# A nanobody against the HspR transcriptional repressor

The target, HspR from Chloroflexota: MLVMLPYAVRIMMDAKYTMYVTVAMTGIEAHRIRRYEAAGLLSPSRSDGKHRLFSDSDIEVIQEITVLVNRGVNFEGVRHILALRRGEDV

The starting nanobody, numbered sequentially rather than by an antibody scheme: QVQLQESGGGLVQAGGSLRVSCAASGRILSIITMAWFRQAPGKEREFLAAMNDSGKTEYGDSVRGRFTISRDYAKNSVDLQLDGLRPEDTAVYYCAANAWVDEGGIDVARLYWGQGTQVTVSS

Structure prediction before any mutation:
């Protein structure tokens, strides 16, 4: 499909929260969120290539990741579960 | 399945005060955080304040010291007291909630938004 949403509209809708706001909305510490990103469970965008910008869906998934991790699921297992939930298989 | 209802917006003179309120209803397992944002025409949605389920608060830099968030956990509601209002505070004020809900037998976290309430500050 060659028709895409305007770049500016997509940025406004998808990636708009700093780490500070993301911690405020989730209650999950920044060091945990960074580990999730490093493990590939999150892919927030970068402002100027430096500062992370999180989306509404990132807010939602951070909670899901954290519950699974707290239950002892390793990061590979978390990735699989999230893929199933995200309509890749549901 | 979940609805957020804002109220309390209106017209107020500069230097005045207003209290906006938001109540969450529907099939909610638990609320993680309730928060307030605002958006003026042509501007990005701006974070104002959040309060989590343990009472910890965070404020945006532009409103720190002027706005105060409070929650009623029994009613699943959140208020934002707006003091020292200025014309640049004119915006639609949105309530948000990050909450656990049941979808198809699975507990999932979802971010919900209200429809917004207009706050207009005249000079």
């Amino acid at each position: 499909m060659l028709v895409m949403l305007p770049y500016a509209v997509r940025i406004m809708m998808d990636a708009k929260y700093t780490m500070y706001v993301t911690v405020a909305m989730t209650g999950i510490e920044a060091h945990r969120i960074r580990r999730y990103e490093a493990a590939g469970l999150l892919s927030p965008s970068r402002s100027d290539g430096k500062h992370r910008l999180f989306s509404d869906s990132d807010i939602e998934v951070i909670q899901e990741i954290t519950v699974l991790v707290n239950r002892g699921v390793n990061f590979e297992g978390v990735r699989h579960i999230l893929a199933l939930r995200r309509g890749e298989d549901v | 399945q979940v609805q957020l209802q804002e109220s309390g917006g209106g017209l107020v003179q500069a230097g005045g005060s207003l209290r906006v309120s938001c109540a969450a209803s529907g099939r909610i397992l638990s609320i993680i955080t309730m928060a307030w944002f605002r958006q003026a025409p042509g501007k990005e949605r701006e974070f104002l304040a959040a309060m989590n389920d343990s009472g910890k608060t965070e404020y945006g830099d532009s409103v720190r010291g002027r706005f105060t968030i409070s929650r009623d956990y029994a009613k699943n509601s959140v208020d934002l007291q707006l003091d020292g209002l200025r014309p640049e505070d004119t915006a639609v004020y949105y309530c948000a909630a990050n909450a656990w809900v049941d979808e198809g037998g699975i507990d999932v976290a979802r971010l919900y938004w209200g429809q917004g309430t207009q706050v207009t500050v005249s000079s």

Every structure described here, and every gain, loss or lack of change in binding, is a computed estimate rather than a measurement.

## p.Ile32Leu

Introducing p.Ile32Leu into CDR1 is predicted to lower binding sharply. In the parent, at this point the starting nanobody, Ile32 rests against the target's Gln63, but the mutant has no reliably modelled complex. Leucine is as large and as hydrophobic as isoleucine but branches one carbon farther from the backbone, which suggests that shape matters here. The replacement is dropped.

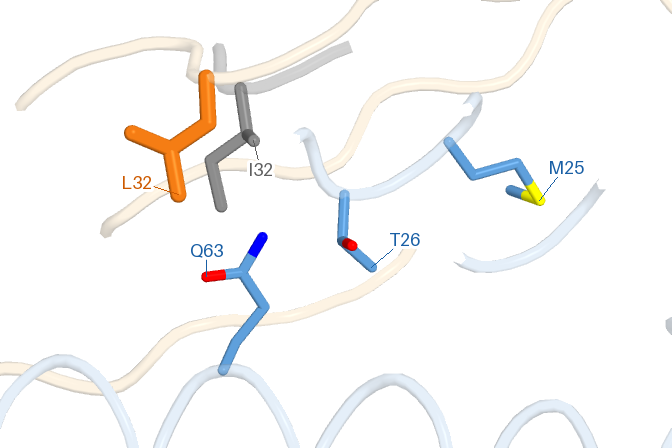
The p.Ile32Leu replacement beside target Met25, Thr26 and Gln63, with the old side chain gray, the new one orange and the target's residues blue. In every panel, a dashed line is a polar contact in that particular model; only those that persist from model to model count as bonds in the text.

## p.Ala109Thr

The binder bearing p.Ala109Thr in CDR3 is expected to stick to the target far worse than the parent. Ala109 touches the target's Gln63 with only a methyl group, and with threonine no dependable binding orientation emerges. There may be too little room against this helix for a branched side chain, and alanine stays.

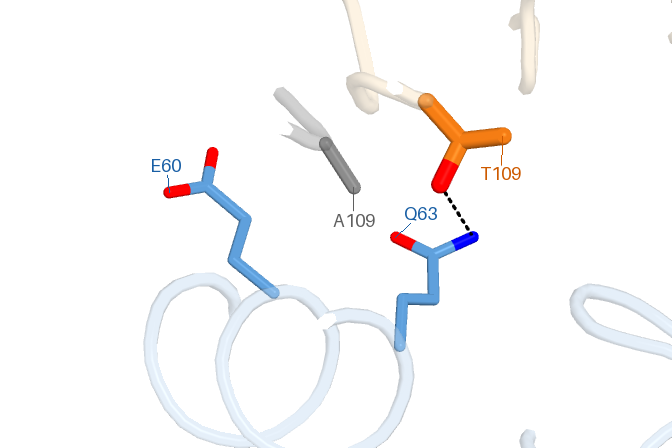
The p.Ala109Thr replacement with target Glu60 and Gln63.

## p.Thr33Ser and p.Leu111Lys

If the binder is given p.Thr33Ser and p.Leu111Lys, it is predicted to bind much worse. In the parent, Thr33 of CDR1 lies against target Met25 and hydrogen-bonds to its backbone. Leu111 of CDR3 covers target Asp56 and Glu60, and its backbone hydrogen-bonds to Glu60.

The mutant cannot be placed on the target with confidence. Serine keeps the hydroxyl but loses a methyl group, while lysine trades a compact hydrocarbon for a flexible, charged chain. Either could be responsible, and neither is kept.

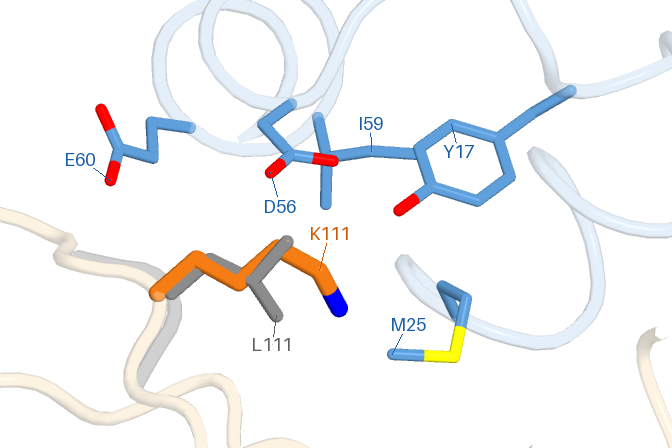
The p.Leu111Lys replacement, laid onto the parent's pose, with target Tyr17, Met25, Asp56, Ile59 and Glu60.

## p.Ala50Tyr

Introducing p.Ala50Tyr into CDR2 greatly lowers predicted binding. The parent's Ala50 meets the target's Ala24, whereas the mutant yields no convincing complex. Contact between alanines implies closely spaced backbones, which probably cannot accommodate an aromatic ring. The parent is retained.

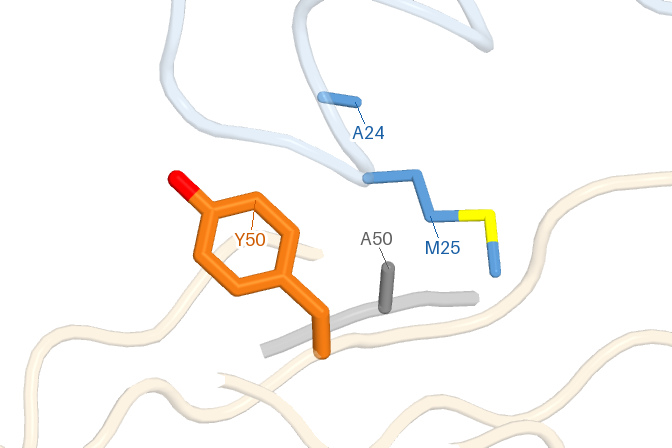
The p.Ala50Tyr replacement with target Ala24 and Met25.

## p.Ile32Val

The binder bearing p.Ile32Val is computed to hold the target about as well as the parent. Valine preserves the contact with target Gln63. It is a carbon shorter than isoleucine but shares its branch at the β-carbon, so that branch appears to matter more than length. With no gain, Ile32 remains.

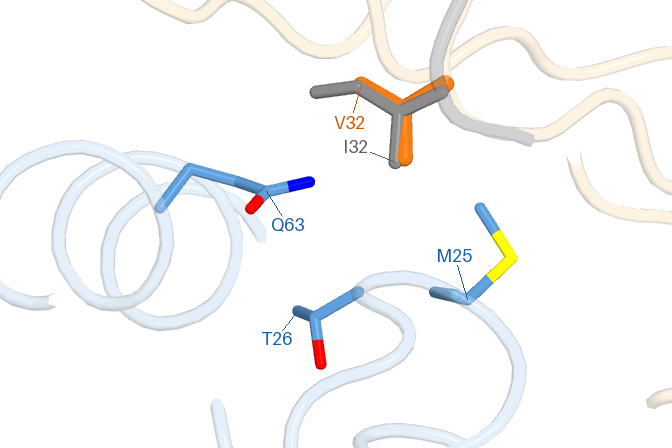
The p.Ile32Val replacement with target Met25, Thr26 and Gln63.

## p.Asn98Leu and p.Val108Ile

Given p.Asn98Leu and p.Val108Ile, both in CDR3, the binder is expected to bind better. Asn98 forms a hydrogen bond to the backbone of target Met25. Leu98 gives this up and instead nestles among target Thr26, Ile59, Glu60 and Gln63, where isoleucine and the hydrocarbon portions of the polar residues offer a suitable nonpolar surface. Binder residue 108 only grazes target Glu64 before and after, and the backbone of binder Ala109 gains a hydrogen bond to that glutamate.

The contacts point toward Leu98, but this mutant alone cannot apportion the credit. It becomes the parent, with both replacements.

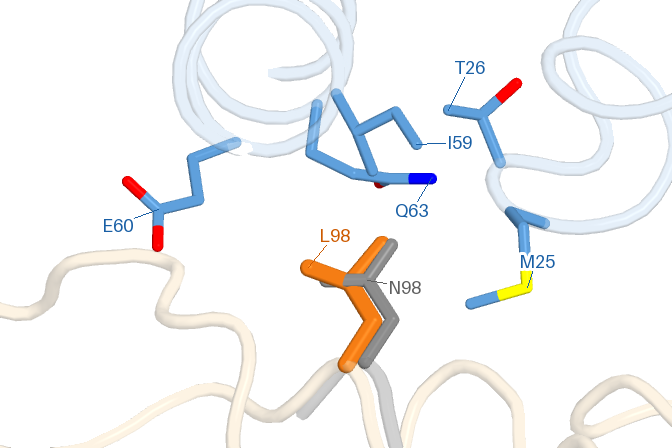
The p.Asn98Leu replacement with target Met25, Thr26, Ile59, Glu60 and Gln63.

## p.Ile32Tyr

Introducing p.Ile32Tyr is predicted to weaken binding severely. Where Ile32 leans on target Gln63, tyrosine leaves the model without a trustworthy arrangement of the two chains. Like leucine it lacks a β-branch, and its ring may also crowd the site. It is discarded.

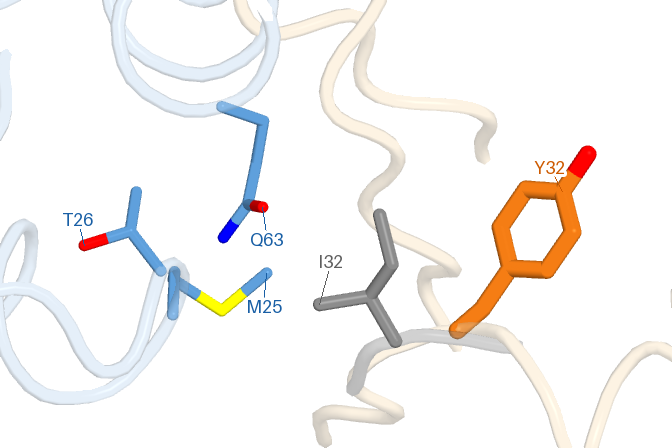
The p.Ile32Tyr replacement, laid onto the parent's pose, with target Met25, Thr26 and Gln63.

## p.Ile32Thr

The binder bearing p.Ile32Thr has roughly the parent's predicted affinity. Threonine converts the packing contact with target Gln63 into a hydrogen bond, and binder Arg110 gains a salt bridge to target Glu60, without net benefit. Isoleucine, valine and threonine differ in polarity but are all β-branched, which strengthens the inference that position 32 selects for shape. The parent keeps isoleucine.

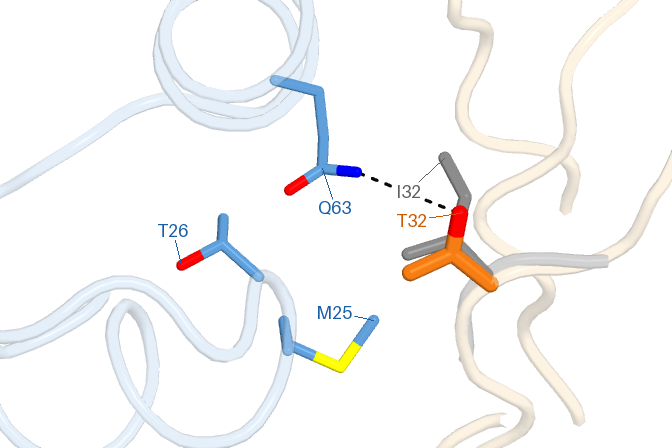
The p.Ile32Thr replacement with target Met25, Thr26 and Gln63.

## p.Thr33Asp

If the binder is given p.Thr33Asp, it is expected to bind far worse. Thr33 supplies both packing and a hydrogen bond at target Met25, and with aspartate no credible complex is found. A carboxylate cannot donate a hydrogen bond to a backbone carbonyl and is costly to bury beside methionine. Like the serine tried earlier, aspartate also lacks threonine's methyl group, which may matter. Thr33 stays.

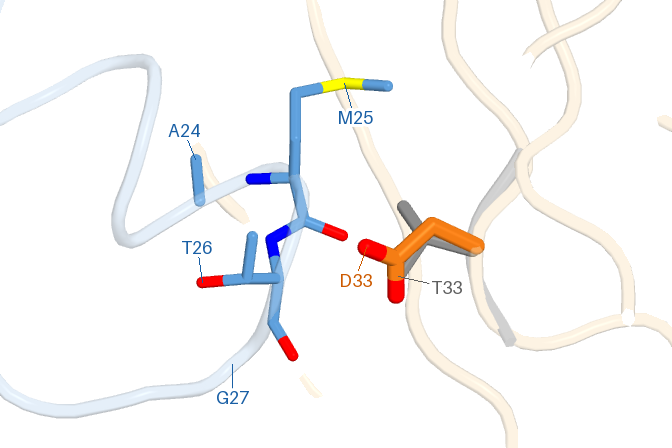
The p.Thr33Asp replacement, laid onto the parent's pose, with target Ala24, Met25, Thr26 and Gly27.

## p.Ala109Lys and p.Leu111His

Introducing p.Ala109Lys and p.Leu111His lowers predicted binding by a wide margin. In the parent, Ala109 fits against target Glu60 and Gln63, with a backbone hydrogen bond to Glu64, while Leu111 engages target Asp56 and Glu60.

The mutant docks differently. Its Lys109 forms a salt bridge with target Glu60 but approaches the like charge of target Arg85. Its His111 now hydrogen-bonds to target Glu64 and contacts that residue and Val67. These new interactions apparently do not make up for the original fit. The effects of the replacements cannot be separated, and both are dropped.

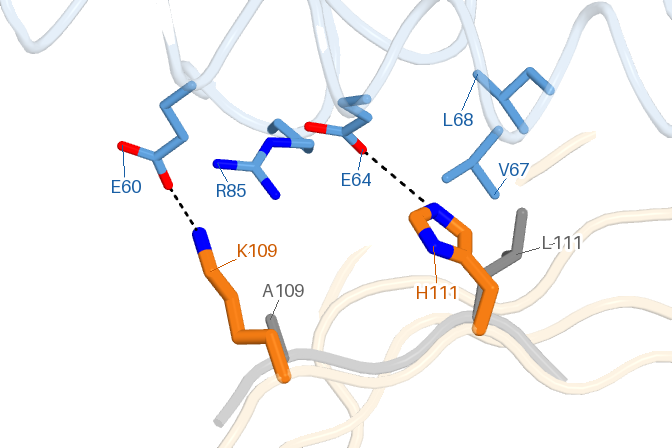
The p.Ala109Lys and p.Leu111His replacements, with the parent laid onto the new pose, beside target Glu60, Glu64, Val67, Leu68 and Arg85.

## p.Ile106Glu

The binder bearing p.Ile106Glu in CDR3 is predicted to stick far less well than the parent. Ile106 lies against target Arg85. A glutamate might seem a natural partner for arginine, yet the mutant has no well-defined binding mode. Arginine also presents a long hydrocarbon stem, and nonpolar contact with it may be worth more than an exposed charge pair. Isoleucine is retained.

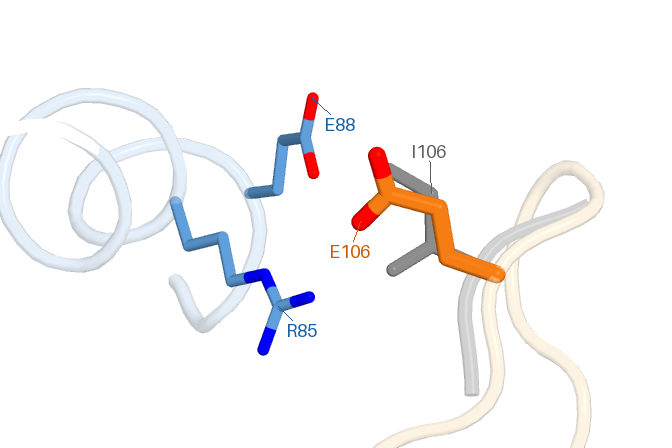
The p.Ile106Glu replacement with target Arg85 and Glu88.

## p.Tyr59Leu

With p.Tyr59Leu in CDR2, the binder is expected to bind much as before. Binder residue 59 hydrogen-bonds to target Tyr20 through its backbone, which leucine does just as tyrosine does. The ring therefore seems dispensable, but the parent is left unchanged.

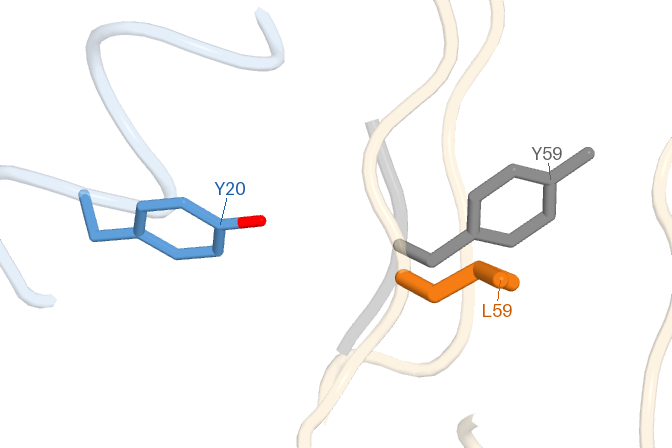
The p.Tyr59Leu replacement with target Tyr20.

## p.Leu111Pro

Introducing p.Leu111Pro causes a steep fall in predicted binding, and the complex can no longer be modelled reliably. Proline lacks the amide hydrogen that presumably serves Leu111 in its backbone bond to target Glu60. Like lysine and histidine, it also cannot reproduce leucine's shape against target Asp56 and Glu60. Both backbone and side chain may count here, and leucine stays.

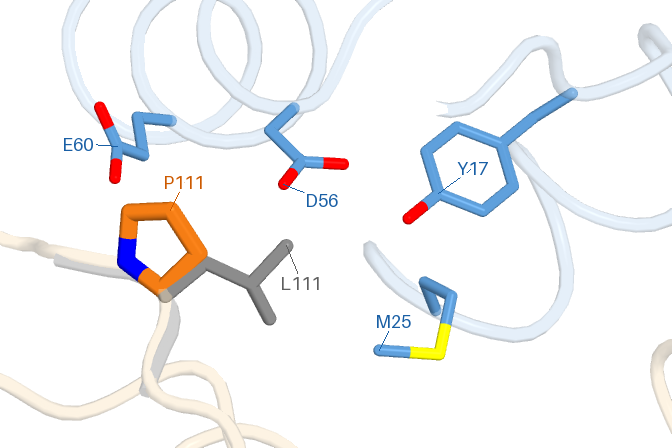
The p.Leu111Pro replacement, laid onto the parent's pose, with target Tyr17, Met25, Asp56 and Glu60.

## p.Ile108Val

The binder bearing p.Ile108Val is computed to stick better than the parent. Either side chain merely brushes target Glu64, so the contacts do not explain the gain. The reversion does, however, leave p.Asn98Leu as the only difference from the starting nanobody, and so assigns the earlier improvement to Leu98. This mutant becomes the parent.

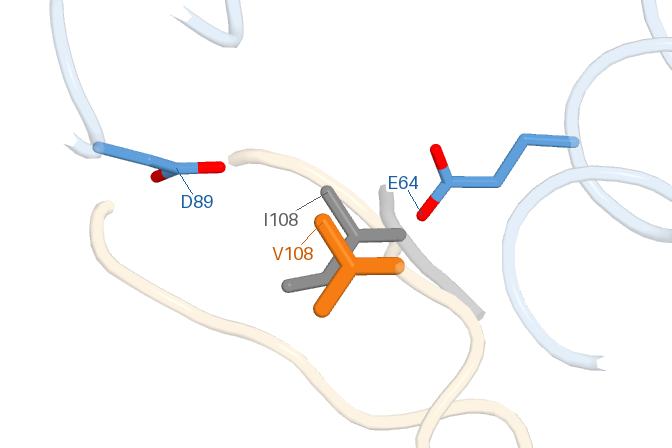
The p.Ile108Val replacement with target Glu64 and Asp89.

## p.Ser30Arg

If the binder is given p.Ser30Arg in CDR1, it is predicted to bind about the same. Neither serine nor arginine makes a persistent contact with the target, so the added charge appears to have no partner. The replacement is not carried forward.

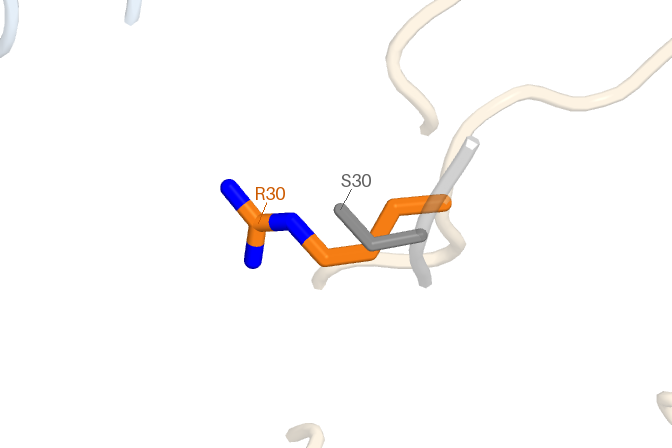
The p.Ser30Arg replacement, with no target residue close enough to be drawn.

## p.Asn52Gln

Introducing p.Asn52Gln into CDR2 raises predicted binding. Asn52 has no lasting contact with the target, whereas Gln52 hydrogen-bonds to the backbone of target Ala24. The extra methylene probably brings the same amide group within reach.

Elsewhere, binder Glu58 loses its packing against target Tyr20 while keeping its hydrogen bond, and binder Arg110 gains a salt bridge to target Glu60. That bridge also appeared with p.Ile32Thr without a net gain, making the glutamine's bond the likelier explanation. This mutant becomes the parent.

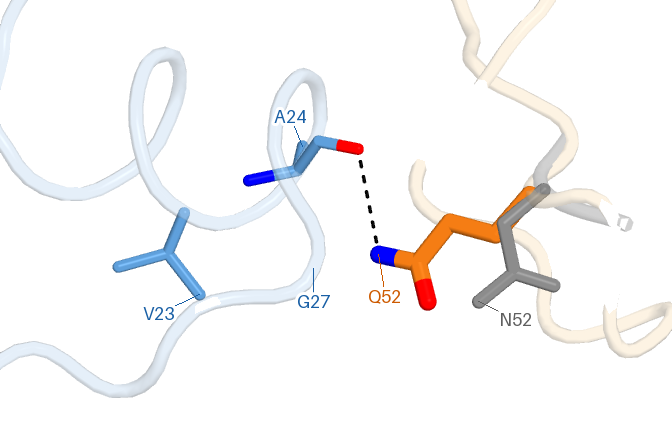
The p.Asn52Gln replacement with target Val23, Ala24 and Gly27.

## p.Glu58His

The binder bearing p.Glu58His in CDR2 is expected to stick about as well as the parent. Glu58 hydrogen-bonds to target Tyr20 and touches Ala24. His58 loses the bond but lies against both residues, and binder Gln52 picks up a hydrogen bond to the backbone of target Val23. The gains and the loss seem to balance, and Glu58 is kept.

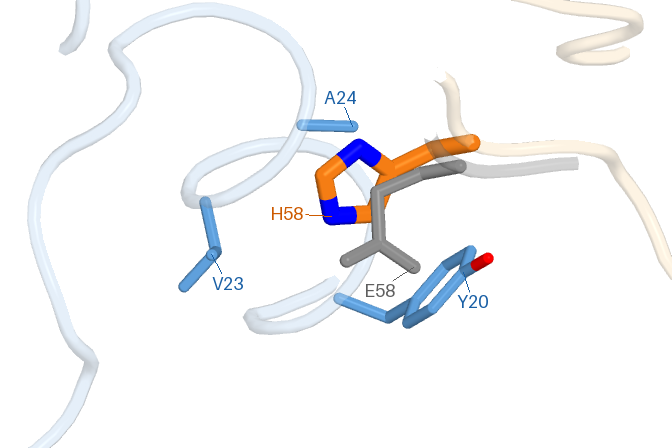
The p.Glu58His replacement with target Tyr20, Val23 and Ala24.

## p.Tyr59Phe

Given p.Tyr59Phe, the binder shows no clear change in predicted binding. Removing the hydroxyl leaves the backbone hydrogen bond to target Tyr20 intact. As with leucine, a main-chain contact appears to tolerate a change of side chain. The parent stands.

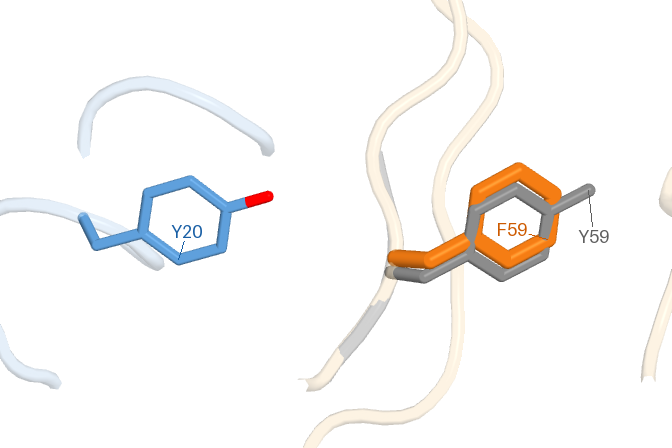
The p.Tyr59Phe replacement with target Tyr20.

## The resulting nanobody

The best design overall carries p.Asn52Gln and p.Asn98Leu. It is predicted to bind far better than the starting nanobody, and its interface is modelled with confidence.

Its sequence: QVQLQESGGGLVQAGGSLRVSCAASGRILSIITMAWFRQAPGKEREFLAAMQDSGKTEYGDSVRGRFTISRDYAKNSVDLQLDGLRPEDTAVYYCAALAWVDEGGIDVARLYWGQGTQVTVSS

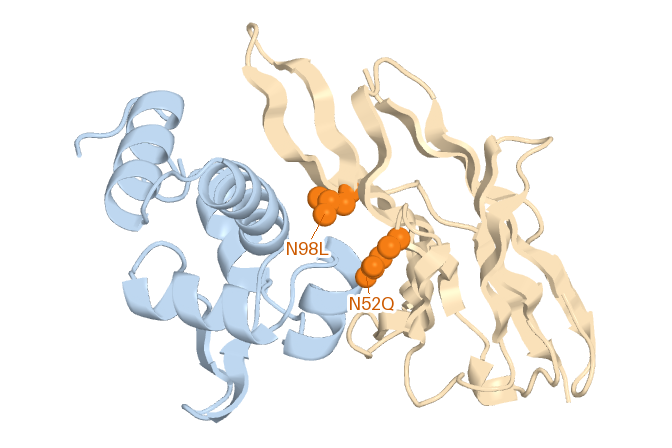
The whole final complex, with the target pale blue, the binder pale orange and the side chains that differ from the start as orange spheres.

## What this target wants from a binder

Around target Tyr17 to Met25, the predictions favor close nonpolar packing supported by hydrogen bonds to the target's backbone. The binder does best with a small residue at position 50, threonine at 33 and the reach of glutamine at 52. Binder Ala35, Phe37 and Phe47 complete this surface in the model, though they are never varied.

Along the target helix from Asp56 to Val67, the predictions favor hydrophobic side chains despite the many acidic residues. Binder Leu98 fills the site between this helix and target Thr26, Leu111 and the small Ala109 combine packing with backbone hydrogen bonds, and position 32 suits a β-branched residue. Nearby, binder Ile106 is preferred to glutamate against target Arg85. The binder's Trp100, Arg110 and Trp113, also unvaried, add packing, salt bridges and a hydrogen bond, respectively.

Binder positions 30, 58 and 59 tolerate the replacements tried, while valine is favored over isoleucine at 108 for reasons the contacts do not reveal. The predictions argue against added bulk at 50 or 109, leucine or tyrosine at 32, aspartate at 33, proline at 111, and trading a fitted hydrophobic side chain for a charged one simply because an opposite charge lies nearby.